A binder at this site on an archaeal Lrp/AsnC family transcriptional regulator has to satisfy mixed chemistry: a helical face that intersperses nonpolar side chains with charged ones, and a neighbouring strand that offers backbone hydrogen bonds.

Target sequence: MADKNQWKAFVLIKFGTSTHLNFARLTKEKIAKIERVKEVYGVFGRHDIIARVEAPSLESLASLIADKIRSIPGIISTETLVVGF

Starting nanobody (VHH): QVQLQESGGGLVQAGGSLRLSCAASGNTFNILAMGWYRQAPGKEREFVASITSSGRTNYADSVKGRFTISRDNAKNTVYLQMNSLKPEDTAVYYCAVWKLYIGGLLRIKDYWGQGTQVTVSS

Modelled complex:
């Protein structure tokens, strides 16, 4: 059944003390393979990765962040900006 | 804002059981999910289990069948029943919540407790 009600968000991701580009690239690849992750970018600045995600509910967004993204070793924080308009 | 207090950690022999509790207090509105993570010495923090406000659960493969997450929505408390404990389960266990935060734009933010030590001896 097609789901027309999708919540969209950007997940801002920060790594720990590791600064190796190889670790960053491997982590980006892991995130890109997660169901509901639509785009993933490595970035420079306050965060290390930005992921665009979609889910059928706010609860599903939270579960995606907790279970699939925050569970990846080396990620020390996430902040999720929910698309409002 | 929200504050988390873990309890129930301690020393237990291999094969034993412990029940961890995490009570959320302060601003407890709009909690979407709660979960448990652990960090052993010299290792990175890892996911253990999560439960959503609707009761949907998820577990790390290493704990499936041995650990059970549950919650009491009225008390904003999450529990972790840990059975058949192994020395490899020794870690500091952290509670976390994912909460809808409204401060201008809409955000999902995570909040963490201070952790409780679980030590499993052989």
């Amino acid at each position: 059944m097609a789901d027309k009600n999708q919540w969209k968000a950007f997940v801002l991701i920060k790594f720990g003390t590791s600064t190796h580009l190889n670790f960053a690239r491997l982590t980006k690849e892991k995130i890109a393979k997660i169901e509901r992750v639509k785009e993933v970018y490595g970035v420079f600045g306050r965060h290390d990765i930005i992921a665009r995600v979609e889910a059928p509910s706010l609860e599903s967004l939270a579960s995606l962040i907790a279970d699939k993204i925050r569970s990846i070793p080396g990620i020390i924080s996430t902040e999720t900006l929910v698309v409002g308009f | 804002q929200v504050q988390l207090q873990e309890s129930g950690g301690g020393l237990v022999q291999a094969g034993g059981s412990l029940r961890l509790s995490c009570a959320a207090s302060g601003n407890t509105f709009n909690i979407l999910a709660m979960g448990w993570y652990r960090q052993a010495p010299g290792k990175e923090r890892e996911f253990v289990a999560s439960i959503t406000s609707s009761g949907r659960t998820n577990y790390a493969d290493s704990v499936k069948g041995r650990f059970t997450i549950s919650r009491d929505n009225a008390k904003n408390t999450v529990y972790l029943q840990m059975n058949s404990l192994k020395p490899e389960d020794t870690a500091v266990y952290y509670c976390a919540v994912w909460k809808l935060y409204i401060g201008g734009l809409l955000r999902i933010k995570d909040y963490w407790g201070q952790g409780t030590q679980v030590t499993v001896s052989s």

Residues are numbered sequentially along each chain, without an antibody numbering scheme. All structures were computed, and every change in binding reflects how a model judged the predicted interface, with nothing measured.

In the starting model, the binder's CDR1, CDR2 and framework lay along the target's helical face, while CDR3 spanned helix and strand. Each swap was made in the current lead, initially this starting design.

## Variant 1: Leu106Ser

The binder's Leu106, in CDR3, rested against target Val82 and shared a backbone hydrogen bond with it. The serine variant underperformed in silico. The backbone bond survived, but the side-chain packing was lost, as was the contact between binder Leu100 and target Leu58. Serine was probably too small and polar to cover the valine.

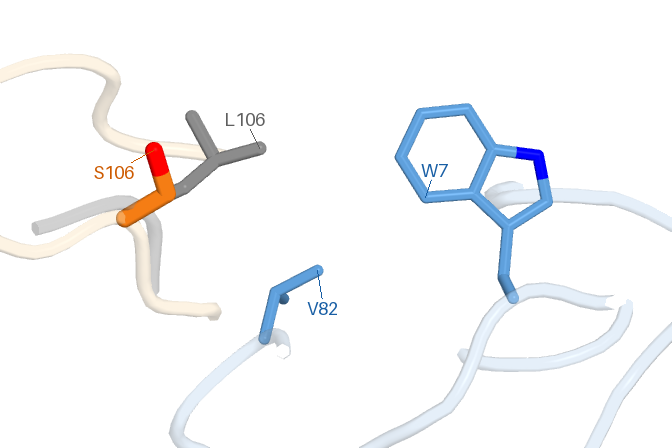
Leu106Ser near target Trp7 and Val82, with the old side chain in gray, the new one in orange and target residues in blue. Dashes in these pictures mark polar contacts in a single prediction; only those that persist from model to model count as bonds in the text.

## Variant 2: Leu32Ile

In CDR1, Leu32 nestled against the target's helical Leu58 and Ala62. Swapping it for isoleucine brought a large predicted loss. The model could not place this variant reliably. Because the two residues are isomers, shape was the likely problem: isoleucine branches closer to the backbone.

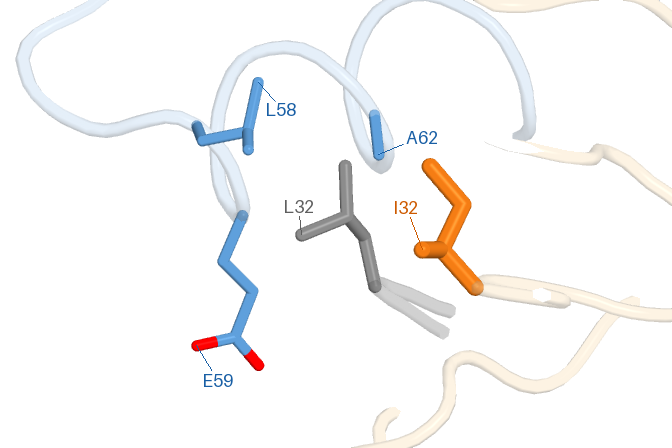
Leu32Ile near target Leu58, Glu59 and Ala62.

## Variant 3: Leu105Ile

Leu105, in CDR3, had no persistent contact with the target. Isoleucine was predicted to be tolerated, with no real advantage, and the lead stayed the same. The new side chain only grazed target Leu81, apparently too lightly to matter.

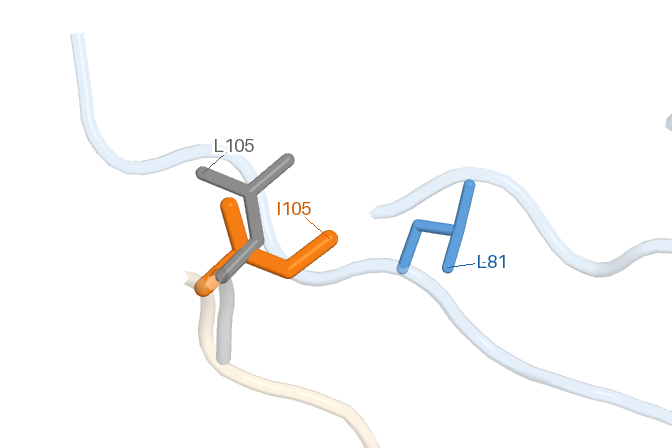
Leu105Ile near target Leu81.

## Variant 4: Ser50Asp

Ser50, in CDR2, hydrogen-bonded to target Asp67. With aspartate here, the predicted effect was strongly negative. No dependable binding arrangement emerged. The swap presumably replaced a hydrogen-bond donor with a negative charge that repelled Asp67.

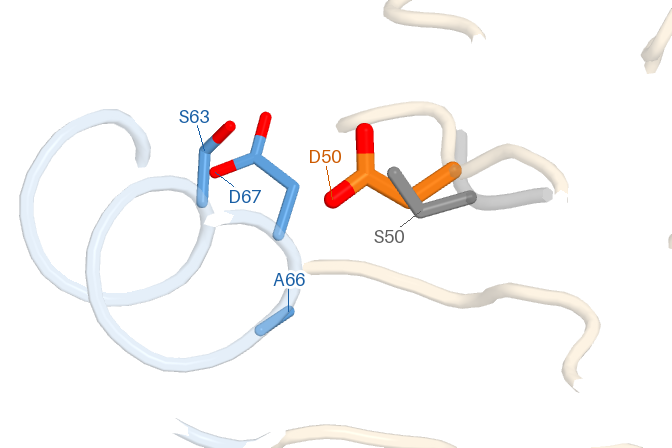
Ser50Asp near target Ser63, Ala66 and Asp67.

## Variant 5: Leu106Asp

Aspartate was next tried in place of Leu106, the binder's partner for target Val82. The result was a poorer predicted binder. As with serine, the backbone bond remained while packing against Val82 and the binder's Leu100 contact with target Leu58 disappeared. A short, charged group seemed ill suited to this nonpolar spot.

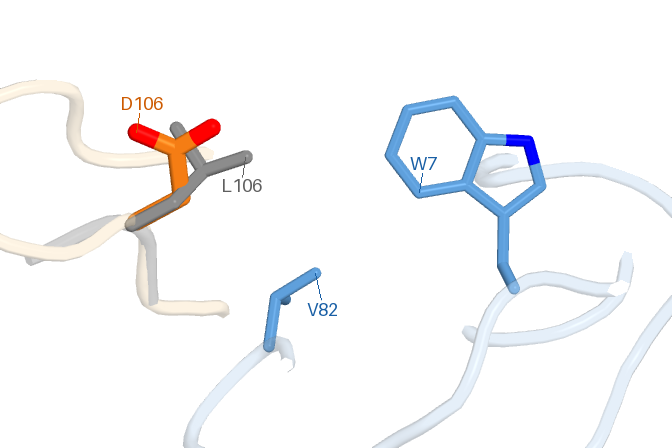
Leu106Asp near target Trp7 and Val82.

## Variant 6: Leu32Tyr

This swap put tyrosine where Leu32 met target Leu58 and Ala62. It was predicted to be severely damaging. The complex was too uncertain to assign contacts, but the ring may have been too bulky for a space that leucine fitted.

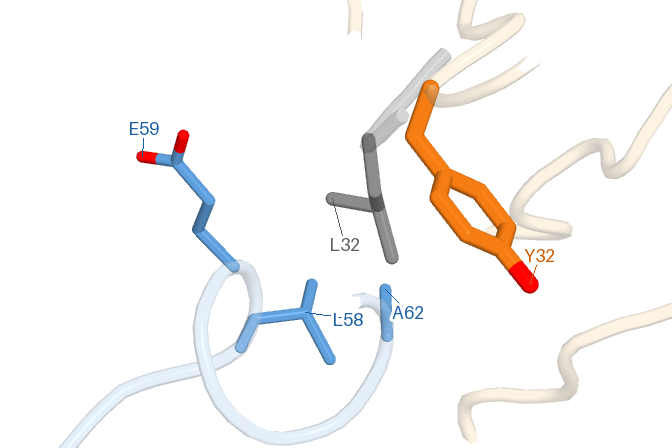
Leu32Tyr near target Leu58, Glu59 and Ala62.

## Variant 7: Leu106Glu

Glutamate replaced Leu106, which made both backbone and side-chain contact with target Val82. The predicted effect was negative. This time the model gave no trustworthy placement. Extra length over aspartate evidently did not make up for the missing hydrophobic tip.

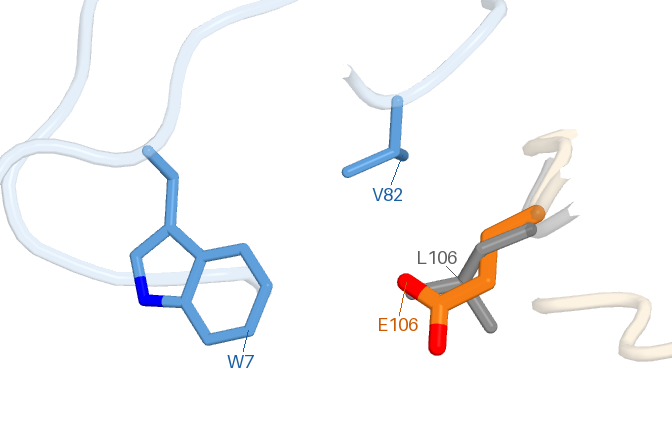
Leu106Glu near target Trp7 and Val82.

## Variant 8: Ile108Tyr

Ile108, in CDR3, sat among target Leu61, Ile65, Thr80 and Val82, between helix and strand, and formed a backbone hydrogen bond with Thr80. The tyrosine variant underperformed badly in silico. Its position on the target was unresolved. A large ring with a polar tip probably could not fit this mostly aliphatic pocket.

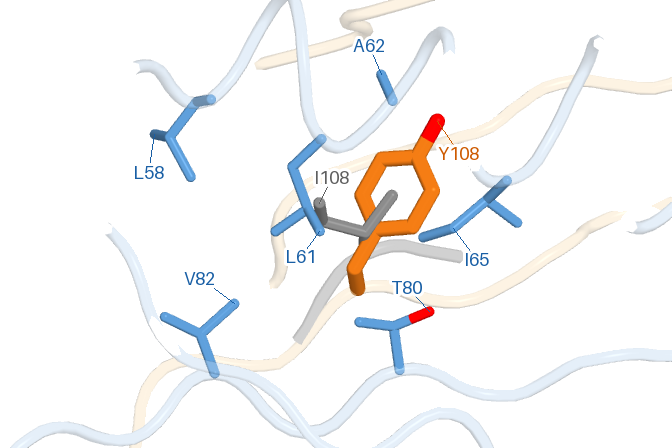
Ile108Tyr near target Leu58, Leu61, Ala62, Ile65, Thr80 and Val82.

## Variant 9: Arg107Ser

Arg107, in CDR3, lay across target Glu79 and Leu81 and formed a salt bridge with the glutamate. Serine left predicted binding essentially unchanged, and arginine was retained. The smaller residue still touched Leu81 but lost the salt bridge. That pairing apparently added little, as is common for ion pairs exposed to water.

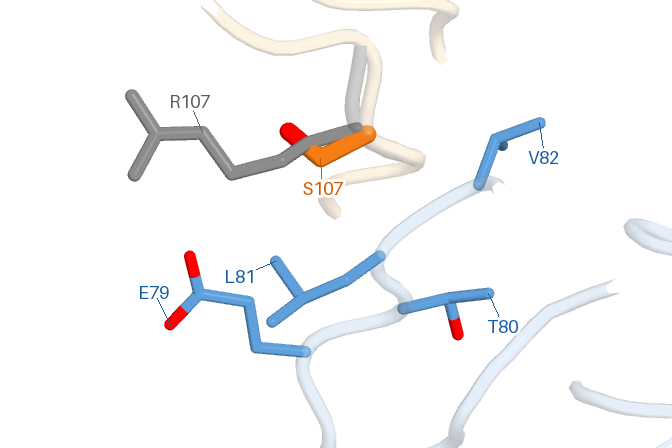
Arg107Ser near target Glu79, Thr80, Leu81 and Val82.

## Variant 10: Tyr101Val

Tyr101, also in CDR3, did not consistently touch the target. The valine variant outperformed the current lead in silico and took its place. Valine made no lasting contact either, so the contacts did not explain the gain. An indirect effect on loop shape was one possibility.

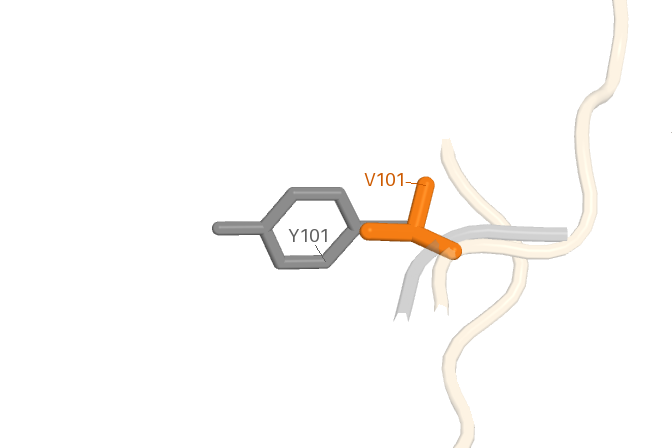
Tyr101Val, with no target residue close enough to be drawn.

## Variant 11: Leu106Gly

In the lead now carrying Val101, glycine removed the Leu106 side chain that covered target Val82. A predicted loss followed. The backbone bond again persisted without the Val82 packing, and binder Leu100 again parted from target Leu58. Since glycine introduced no polar side chain, missing nonpolar bulk was the likeliest common cause at this position.

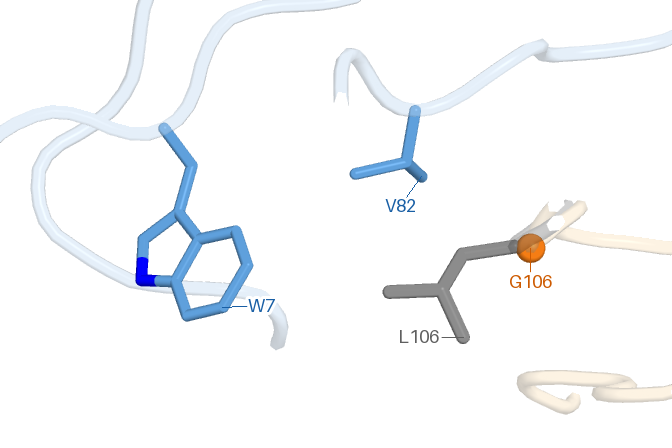
Leu106Gly near target Trp7 and Val82.

## Variant 12: Asp110Trp

Asp110, late in CDR3, formed a salt bridge with target Arg70. Tryptophan made the nanobody a far poorer predicted binder. The model did not settle on a credible complex. Loss of the charge, added bulk, or both could have been responsible.

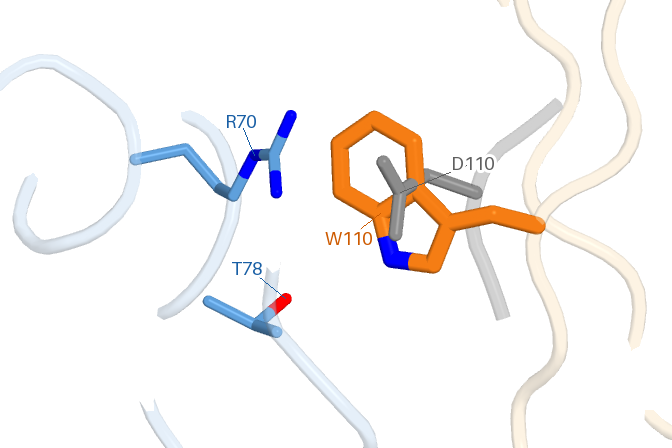
Asp110Trp near target Arg70 and Thr78.

## Variant 13: Asp110Thr

Threonine, small and neutral, was then substituted for the same Asp110 that paired with target Arg70. The predicted loss was large, and the placement was again unreliable. With both a small and a large neutral residue faring this way, the negative charge appeared to be what mattered.

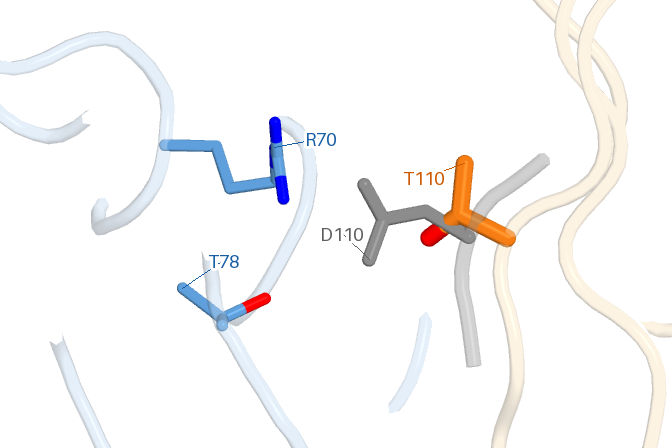
Asp110Thr near target Arg70 and Thr78.

## Variant 14: Leu32Lys

Lysine took the place of Leu32 against target Leu58 and Ala62. This variant fell far short of the current lead in silico. It yielded no convincing complex, despite the potential charge partner in nearby target Glu59. Together with isoleucine and tyrosine, it suggested a need for both leucine's shape and its nonpolar character.

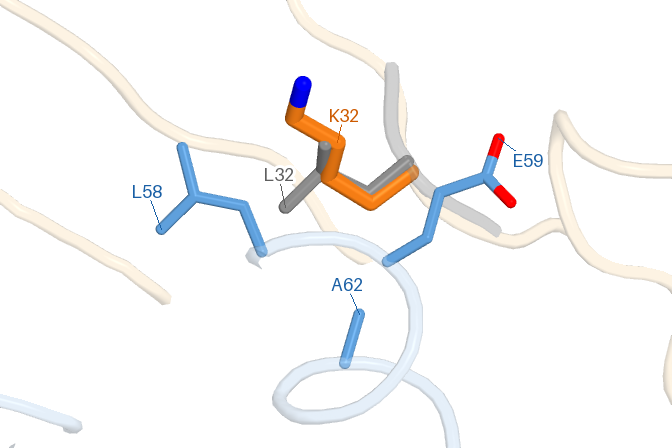
Leu32Lys, laid onto the earlier design's pose, near target Leu58, Glu59 and Ala62.

## Variant 15: Leu106Phe

Phenylalanine was tried at Leu106, opposite target Val82. The predicted effect was neutral, and leucine stayed. The ring preserved both the backbone bond and the packing against Val82, supporting the inference that this position needed a sizeable hydrophobic group but was flexible about its shape.

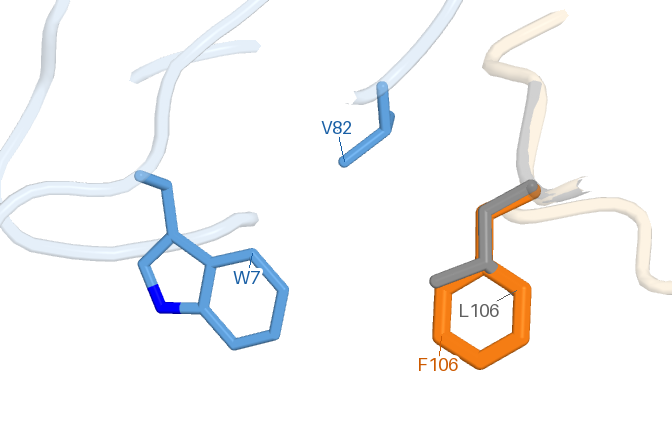
Leu106Phe near target Trp7 and Val82.

## Variant 16: Thr52Ile

In the current lead, Thr52 of CDR2 only brushed target Glu59 and Ser63. Isoleucine was predicted to be damaging. It pressed against Ser63, but that contact brought no benefit, perhaps because a hydroxyl suited this polar patch better than a larger hydrocarbon.

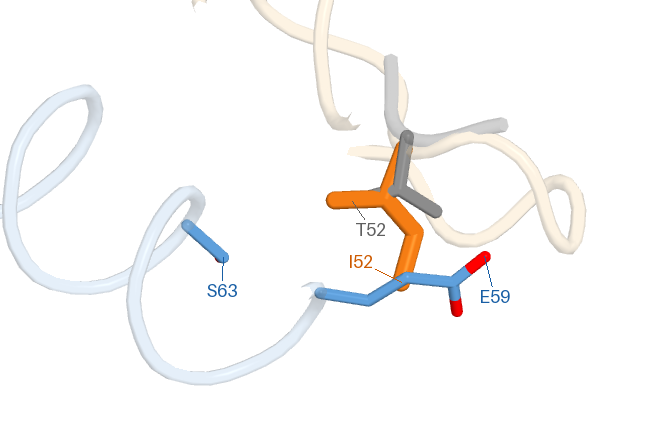
Thr52Ile near target Glu59 and Ser63.

## Variant 17: Trp98Phe

Trp98, near the start of CDR3, leaned on target Ala66 and Arg70. Phenylalanine produced a predicted gain, and this variant became the current lead. The new ring kept those contacts and also reached target Ile65, while binder Asp110 gained a hydrogen bond to target Thr78. Binder Glu44 lost its hydrogen bond to the backbone of target Gly74, and binder Ile108 lost contact with target Val82. The smaller ring may have let CDR3 settle more snugly, outweighing those losses.

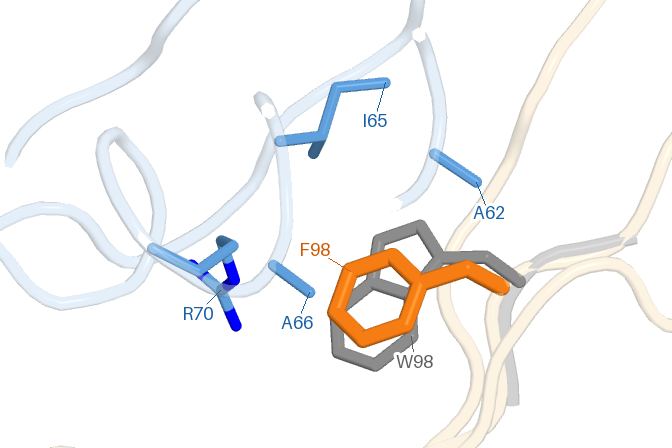
Trp98Phe near target Ala62, Ile65, Ala66 and Arg70.

## Variant 18: Asp110Glu

Asp110 now lay against target Arg70, formed a salt bridge with it and hydrogen-bonded to target Thr78. Glutamate was predicted to be advantageous and was carried forward. It kept the salt bridge and the Thr78 bond, and added packing against target Ser77 and Thr78 and a hydrogen bond to the Thr78 backbone. The extra methylene probably improved its reach to the strand while preserving the charge that tryptophan and threonine lacked.

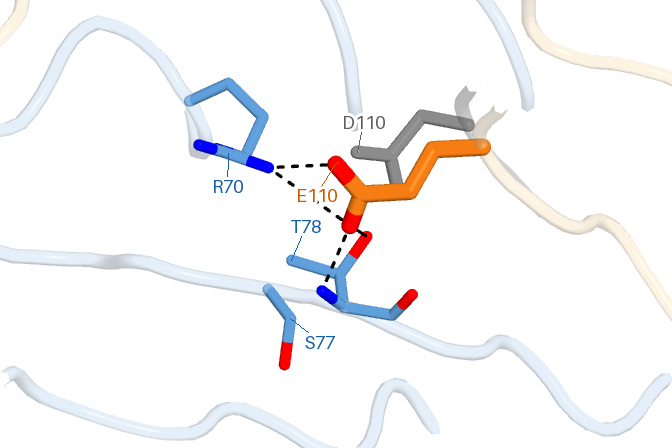
Asp110Glu near target Arg70, Ser77 and Thr78.

## Final design

The best design combined Trp98Phe/Tyr101Val/Asp110Glu. It was a far better predicted binder than the starting nanobody, and its interface was modelled with confidence.

Final sequence: QVQLQESGGGLVQAGGSLRLSCAASGNTFNILAMGWYRQAPGKEREFVASITSSGRTNYADSVKGRFTISRDNAKNTVYLQMNSLKPEDTAVYYCAVFKLVIGGLLRIKEYWGQGTQVTVSS

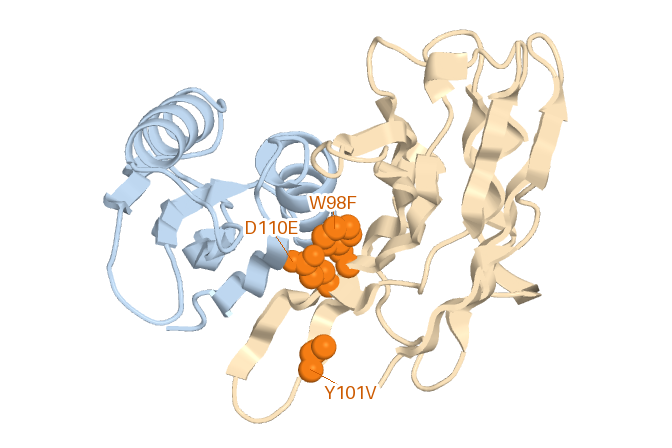
The whole final complex, with the target in pale blue, the binder in pale orange and the side chains that differ from the start as orange spheres.

## What the predictions favor

The predictions favored well-fitted hydrophobic side chains over the target's nonpolar surface. These were leucine at binder position 32 against target Leu58 and Ala62, isoleucine at 108 between helix and strand, and phenylalanine at 98 against target Ile65, Ala66 and Arg70. Position 106 accepted leucine or phenylalanine over target Val82, and the backbones of 106 and 108 paired with the strand.

Among polar contacts, the model favored an acid at binder position 110 for target Arg70, preferably glutamate, and retaining small hydroxyl residues at 50 and 52 near target Asp67 and Glu59. The salt bridge from binder Arg107 appeared dispensable, and position 105 tolerated a conservative swap. Valine was preferred to tyrosine at 101 for reasons the contacts did not reveal.

The predictions argued against replacing the binder's Leu32, even with its isomer, and against an acid at 50, isoleucine at 52, small or acidic residues at 106, tyrosine at 108 and neutral residues at 110.